# Minibinder design against a ubiquinol-cytochrome c chaperone domain-containing protein

The target was a ubiquinol-cytochrome c chaperone domain-containing protein from Hyphomicrobiales.

Target sequence: MLSAIQSLFRKSADTEPVYAIYNAIVAQSRQPYFYADWQVPDTVTGRFDMISLHMALLFRRLRGENGKHKDFSQAVFDVFFKDMDRSLREMGVTDLGVPKKIQKMGNIFFGLLAALSAAMDGKDAAALQDVLSRNIFDGQTGPHVEALADYLMAEDAVLAGQPVEAIAGGTIRFGVPA

Starting binder sequence: MKELVESILAQAEEDLDEEEYEKFKKGMNEALEKYERIEDSDDSDDPIEVYSQMPRLMLDYMDIVADR

Predicted complex (target, then binder):
Amino acid sequence: MLSAIQSLFRKSADTEPVYAIYNAIVAQSRQPYFYADWQVPDTVTGRFDMISLHMALLFRRLRGENGKHKDFSQAVFDVFFKDMDRSLREMGVTDLGVPKKIQKMGNIFFGLLAALSAAMDGKDAAALQDVLSRNIFDGQTGPHVEALADYLMAEDAVLAGQPVEAIAGGTIRFGVPA
Amino acid sequence: MKELVESILAQAEEDLDEEEYEKFKKGMNEALEKYERIEDSDDSDDPIEVYSQMPRLMLDYMDIVADR
């Protein structure tokens, strides 16, 4: 009881919900079926791509309302890229190599964010599949690309049904995969 | 990076009014300039700080589109 009360006082910082959302995104992105059934490469790059896709879904859910949750979205992004920086260093990437890899990861992320959001706003399944094919699957096409595109559209709708205040408070739910 | 920014600006010109677009364009070009200096300069800009500015600009843009 006392330990739990002391924990609550240490949670006065607004970063706890940010880490909760980021950790939930990472957990969803690691689901085996993306890699086993839908052929996302089970590599450092493929795992980064899956986190990036789910970050894009979060940004889409939190957008609008005159930017009410923009700082929260920014904070989750900052945690994401701080985590990437730390992971690269733990893998043995040199101090000179980390900035270059972070730059490359940023280019990948911004490209995915811009292209996915445009395709999803347009409800353009072919455009969405093309984005995934080029950025995740090395230009391959097929039912696995369609499945990931369908998943993203479905999760966009699932998130739209969840209160923004719950997400900003650290609670997010993803749907059951097909 | 330059080609990515150009593509984003082309879409934003379609989506934003002139005042909104010019502000967004200025911000994106400033971020691109900082990004291009990181490899060739003693500039003390933190790469993560530069990347924090680009998502902020993208989030601003997404907010405008969503609030229509």

All structures and effects described here came from computation, not from experiment.

1. The change p.Met62Tyr, in binder helix 3, was predicted to weaken binding greatly. Met62 had nestled among target Phe59, Arg60, Arg63 and Leu113, whereas the mutant could not be placed reliably on the target. A rigid aromatic ring probably fitted this site less well than flexible methionine. The starting sequence remained the working design.

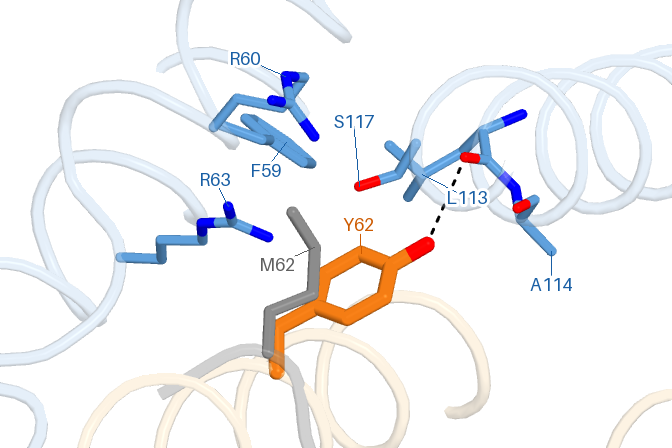
Binder p.Met62Tyr near target Phe59, Arg60, Arg63 and Leu113, with the old side chain gray, the new one orange and target residues blue. Each close-up shows one of several predicted models, with close polar atoms joined by dashes; the description keeps to bonds found in a majority of the models.

2. Together, p.Ser52Ile and p.Asp60Glu in helix 3 left predicted affinity about the same. Ser52 had only grazed target Gln74 and Asp78, while isoleucine lay against target Phe77 and Phe81. Glutamate at binder position 60, however, lost the salt bridge to target Lys70. Hydrophobic gains may have offset polar losses, and neither change was kept.

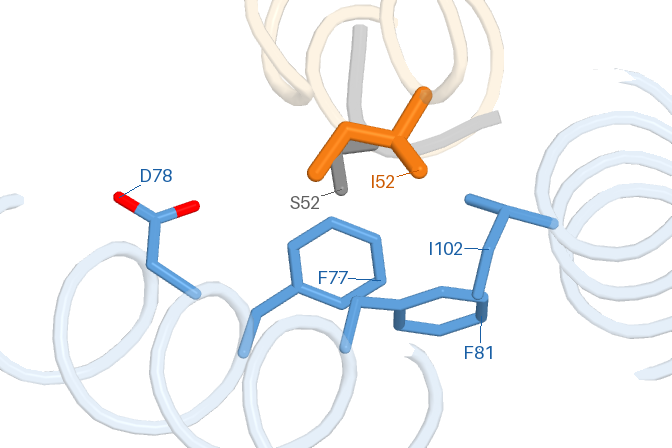
Binder p.Ser52Ile near target Phe77, Asp78 and Phe81, with the old binder superimposed on the new pose.

3. A mutant combining p.Glu39Tyr in a loop with p.Arg56Ile in helix 3 was expected to reduce affinity. Glu39 had made little contact, but Arg56 had formed a salt bridge with target Asp71, despite lying near the like charge of target Lys70. No dependable binding mode emerged. Losing the bridge may have contributed, though the changes were not tested apart, and both were dropped.

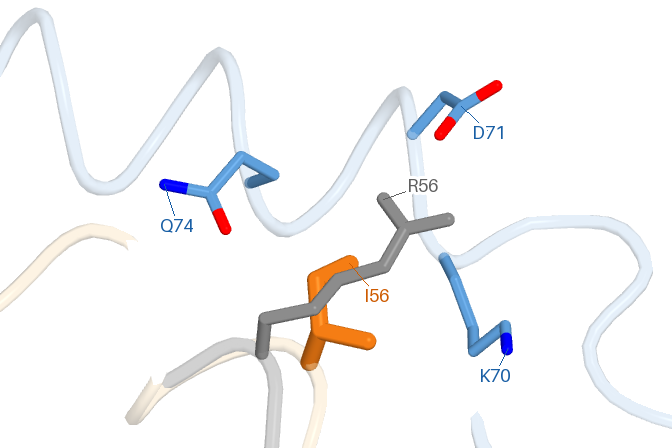
Binder p.Arg56Ile beside target Lys70, Asp71 and Gln74.

4. With p.Met62Phe, binding was predicted to weaken. Methionine's fit against target Phe59, Arg60, Arg63 and Leu113 gave way to an uncertain placement of the binder. Phenylalanine lacks tyrosine's hydroxyl, so the ring itself appeared to be part of the problem in both mutants. Met62 stayed.

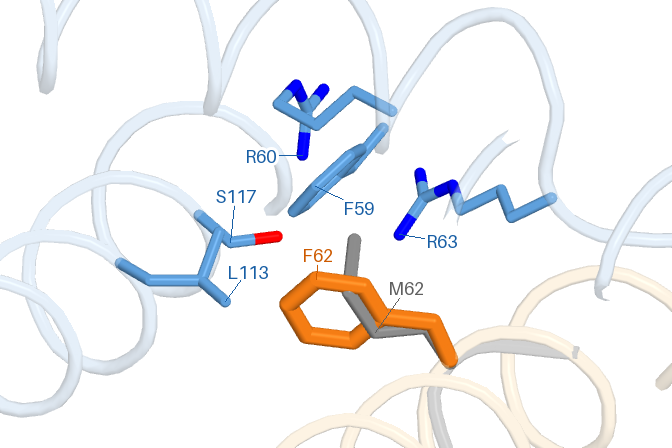
Binder p.Met62Phe among target Phe59, Arg60, Arg63 and Leu113.

5. In helix 2, p.Tyr35Arg had no clear effect on expected affinity. Arginine rested against target Gln103, as tyrosine had, and added a hydrogen bond to target Asn107. This polar patch seemed to accept either side chain without rewarding the extra bond. The working design retained Tyr35.

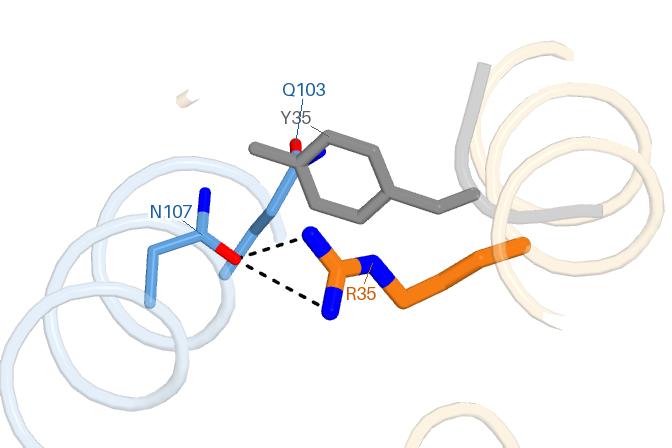
Binder p.Tyr35Arg with target Gln103 and Asn107.

6. The helix 3 pair p.Ile48His and p.Asp63His was predicted to weaken binding. Ile48 had no lasting target contact at this stage, while Asp63 had hydrogen-bonded to the backbone of Gly64 in a target loop. The mutant complex was too uncertain to interpret. A compact carboxylate may have suited that loop better than a histidine ring, but either change could have been responsible. Neither was adopted.

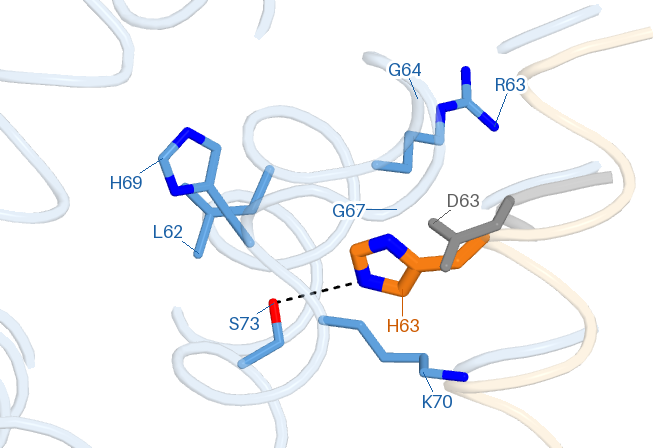
Binder p.Asp63His near target Arg63, Gly64 and Gly67.

7. Introducing p.Arg56Asn and p.Ala66Asp into helix 3 was expected to reduce affinity sharply. Arg56 had paired with target Asp71, and Ala66 had sat against target Arg63. The mutant found no convincing position on the target. Asparagine could not supply the charge for the salt bridge, and aspartate may have crowded a close contact despite the nearby arginine. Their effects could not be separated, and both were discarded.

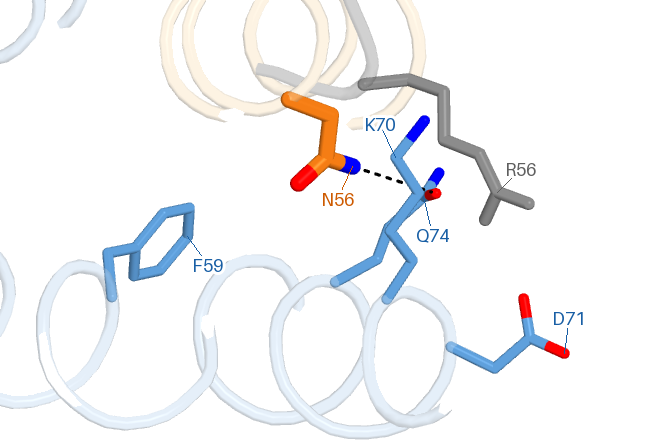
Binder p.Arg56Asn near target Lys70, Asp71 and Gln74.

8. For p.Pro47Val with p.Met58Arg, both in helix 3, the prediction was weaker binding. Pro47 had brushed target Pro99, and Met58 had leaned on target Ala114. No reliable new contacts could be assigned. Bringing a charge to the nonpolar surface around target Ala114 was a plausible cost, although it was not isolated. The working design was unchanged.

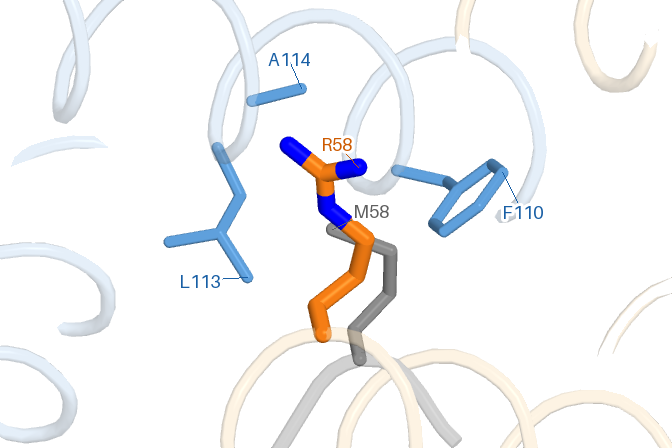
Binder p.Met58Arg beside target Phe110, Leu113 and Ala114.

9. The loop change p.Asp42Gly and the helix 3 change p.Pro55Asn were together predicted to strengthen binding greatly. Asn55 preserved proline's contacts with target Phe77 and Phe110, reached target Phe59 and hydrogen-bonded to target Gln74. Binder Tyr51 and Ser52 also gained hydrogen bonds, to target Asn107 and Gln74 respectively. Removing a mid-helix proline may have let the helix settle better against the target. Binder position 42 made no steady contact before or after, but an indirect contribution could not be excluded. Both changes entered the working design.

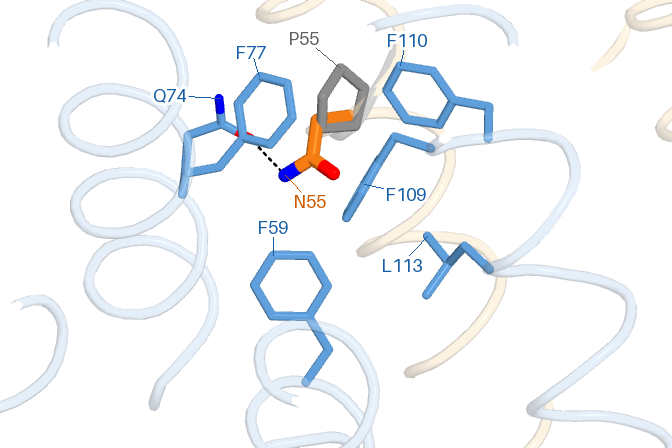
Binder p.Pro55Asn among target Phe59, Gln74, Phe77 and Phe110.

10. The change p.Met58Leu was expected to reduce affinity. In the working design, Met58 now touched target Phe110 and Leu113, whereas leucine reached only Phe110. The shorter, branched side chain probably could not extend as far across this patch, so hydrophobicity alone seemed insufficient. Met58 was retained.

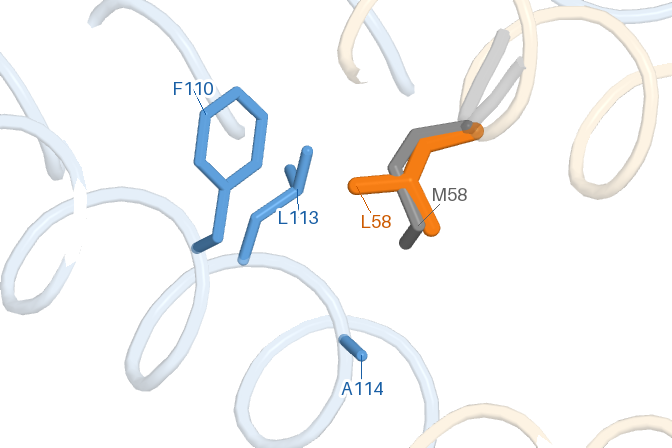
Binder p.Met58Leu with target Phe110, Leu113 and Ala114.

11. In helix 3, p.Tyr51Leu was predicted to strengthen binding. Tyrosine had hydrogen-bonded to target Asn107 and the backbone of target Gln103. Leucine gave up those bonds but stayed against target Phe77, Ile102, Gly106 and Phe110, and added Phe81. Elsewhere, binder Leu4 met target Gly111, and binder Tyr35 gained hydrogen bonding with target Gln103. An aliphatic side chain apparently suited this largely hydrophobic site better than a large ring with a polar tip. Leu51 was carried forward.

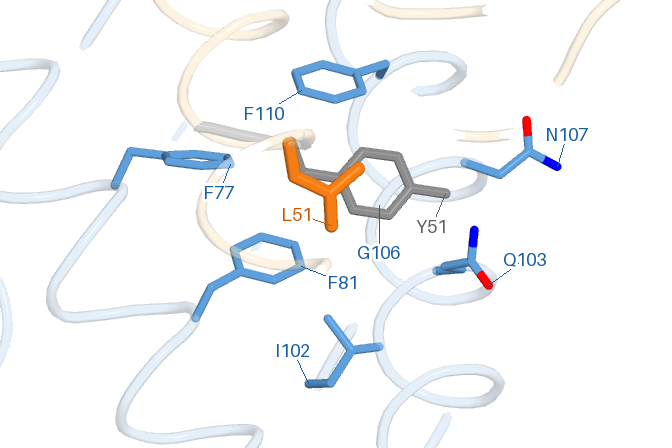
Binder p.Tyr51Leu among target Phe77, Phe81, Ile102, Asn107 and Phe110.

12. Expected affinity was essentially unchanged by p.Asp60Thr. The salt bridge from binder Asp60 to target Lys70 became a hydrogen bond, suggesting that this lysine did not need a charged partner. The working design kept aspartate.

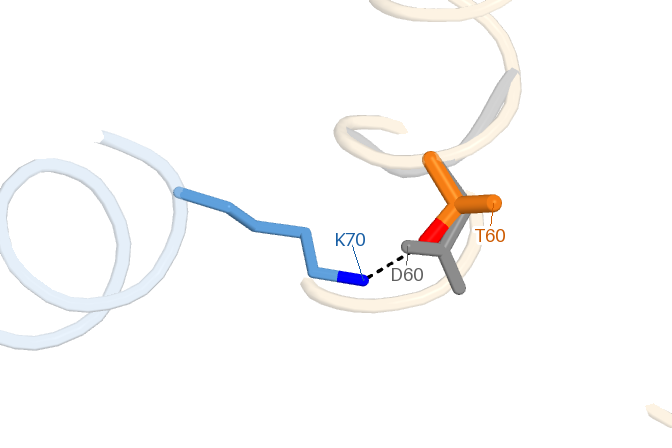
Binder p.Asp60Thr beside target Lys70.

13. Combining p.Glu22Gln in helix 2 with p.Pro47Ile in helix 3 was expected to enhance affinity. Pro47 had contacted target Pro99 and Ile102, while isoleucine lay against target Ile102 and Gln103. In the adjoining binder loop, the Glu39 backbone gained a hydrogen bond to target Gln103, and Asp40 formed a salt bridge with target Lys100, although binder Leu51 lost touch with target Ile102. Isoleucine may have helped reseat this region. Binder position 22 had no stable contact in either form, but the gain could be assigned only to the pair, and both changes joined the working design.

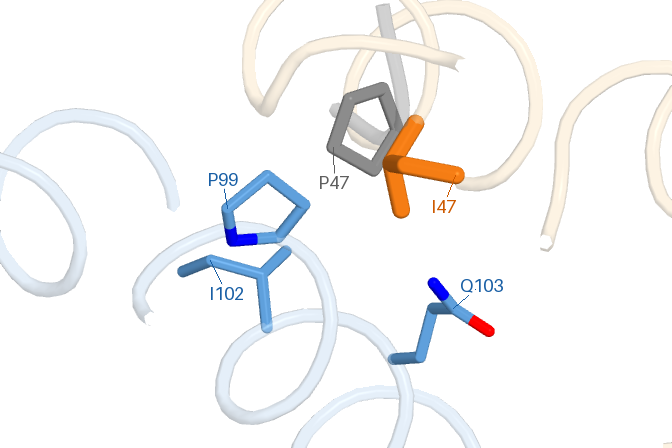
Binder p.Pro47Ile near target Pro99, Ile102 and Gln103.

14. Near the start of helix 3, p.Asp45Glu made little difference to predicted binding. Asp45 had formed a salt bridge with target Lys82, and the longer glutamate found no steady partner. The bridge probably contributed little, as is common for ion pairs exposed to water. The change was not kept.

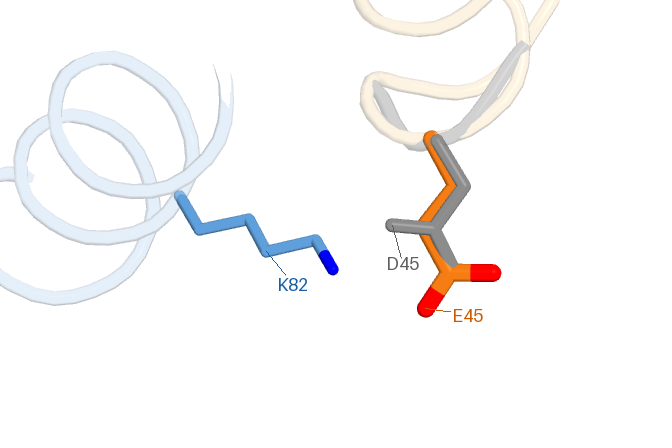
Binder p.Asp45Glu with target Lys82.

15. The mutant p.Ser44Ala was predicted to bind about as well as the working design. Ser44, early in helix 3, had hydrogen-bonded to target Asp85 and Arg89 and rested on target Pro99. Alanine, lacking the hydroxyl, only skimmed these residues. The bonds may have done little more than replace bonds to water. Ser44 remained.

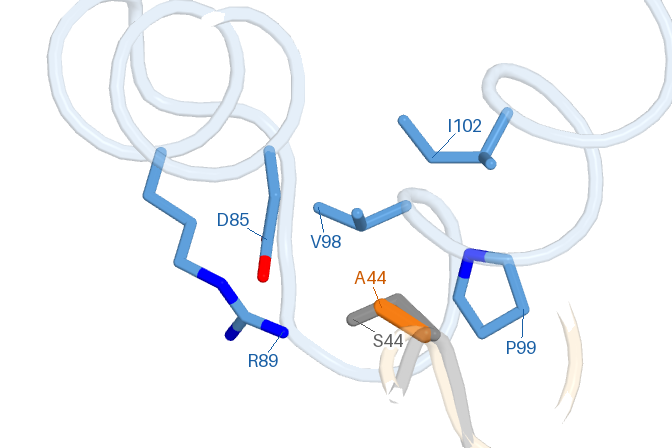
Binder p.Ser44Ala near target Asp85, Arg89, Val98 and Pro99.

16. Pairing p.Glu30Asp in helix 2 with p.Asp45Gly left expected affinity much as it was. Binder position 30 had no persistent target contact with either side chain, and Gly45 gave up the salt bridge to target Lys82. As with mutant 14, that bridge appeared dispensable. Neither change was carried forward.

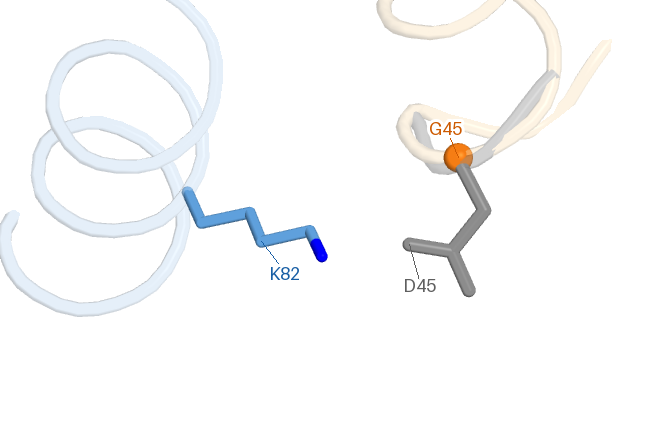
Binder p.Asp45Gly with target Lys82.

17. The changes p.Asn55Gln and p.Asp60Asn were predicted neither to strengthen nor to weaken binding appreciably. Gln55 still lay against target Phe77 and Phe110, but lost target Phe59 and touched target Gln74 without a hydrogen bond. Asn60 replaced the salt bridge to target Lys70 with a hydrogen bond. The result hinted that the gain in mutant 9 had not depended on the particular contacts of Asn55. The working design stayed as it was.

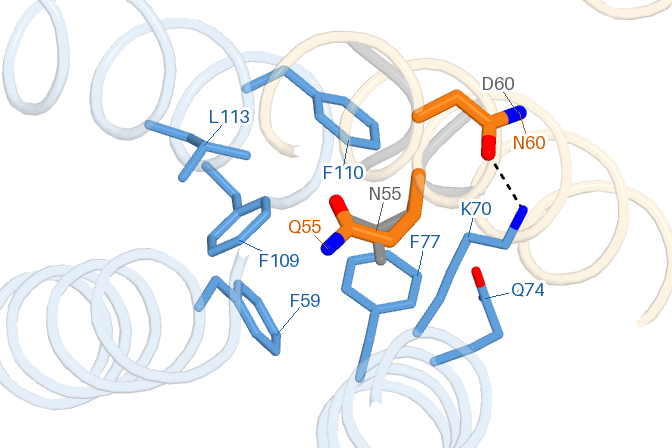
Binder p.Asn55Gln and p.Asp60Asn near target Phe59, Lys70, Gln74, Phe77 and Phe110.

18. With p.Ser44Gly, predicted affinity stayed about level. Glycine lost serine's hydrogen bonds to target Asp85 and Arg89. Nearby, binder Ile47 gained contact with target Pro99, while binder Ile48 parted from target Ile102. As with alanine, the hydroxyl seemed unnecessary, but its removal brought no benefit and was not adopted.

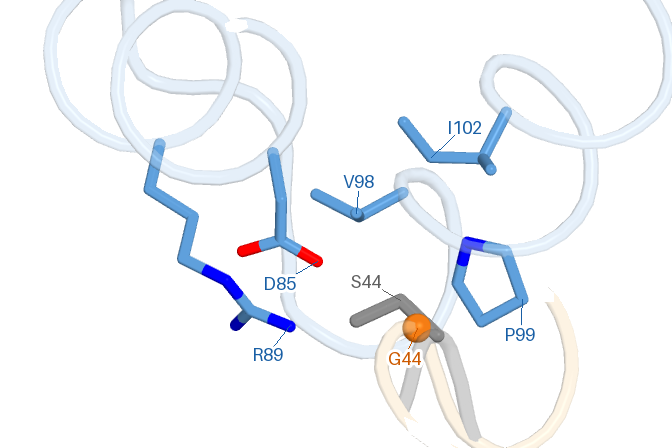
Binder p.Ser44Gly near target Asp85, Arg89, Pro99 and Ile102.

The best design overall was mutant 13, which carried p.Glu22Gln, p.Asp42Gly, p.Pro47Ile, p.Tyr51Leu and p.Pro55Asn. Its interface was modelled with confidence, and it was predicted to bind far more strongly than the starting design.

Final binder sequence: MKELVESILAQAEEDLDEEEYQKFKKGMNEALEKYERIEDSGDSDDIIEVLSQMNRLMLDYMDIVADR

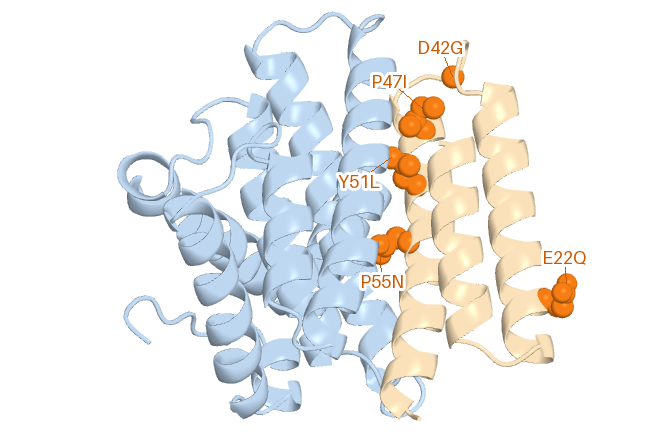
The whole final complex, with the target pale blue, the binder pale orange and side chains that differ from the start as orange spheres.

The predictions favored a binder that laid helix 3 along the target's hydrophobic surface of Phe59, Phe77, Phe81, Ile102, Phe110 and Leu113. On the binder, the clearest preferences were for leucine over tyrosine at position 51 and for long, flexible methionines at 58 and 62. Replacing the helix prolines was also favored, though each replacement came with another change: isoleucine suited position 47, and an amide side chain suited position 55. Polar contacts from binder positions 35, 44, 45 and 60 could be altered with little predicted effect.

The predictions argued against aromatic rings at binder position 62 and leucine at 58. Less directly, from paired changes only, they cautioned against arginine at 58, histidines at 48 and 63, aspartate at 66 and the loss of Arg56. Overall, they favored a close nonpolar fit on an uninterrupted helix over individual hydrogen bonds and salt bridges around it.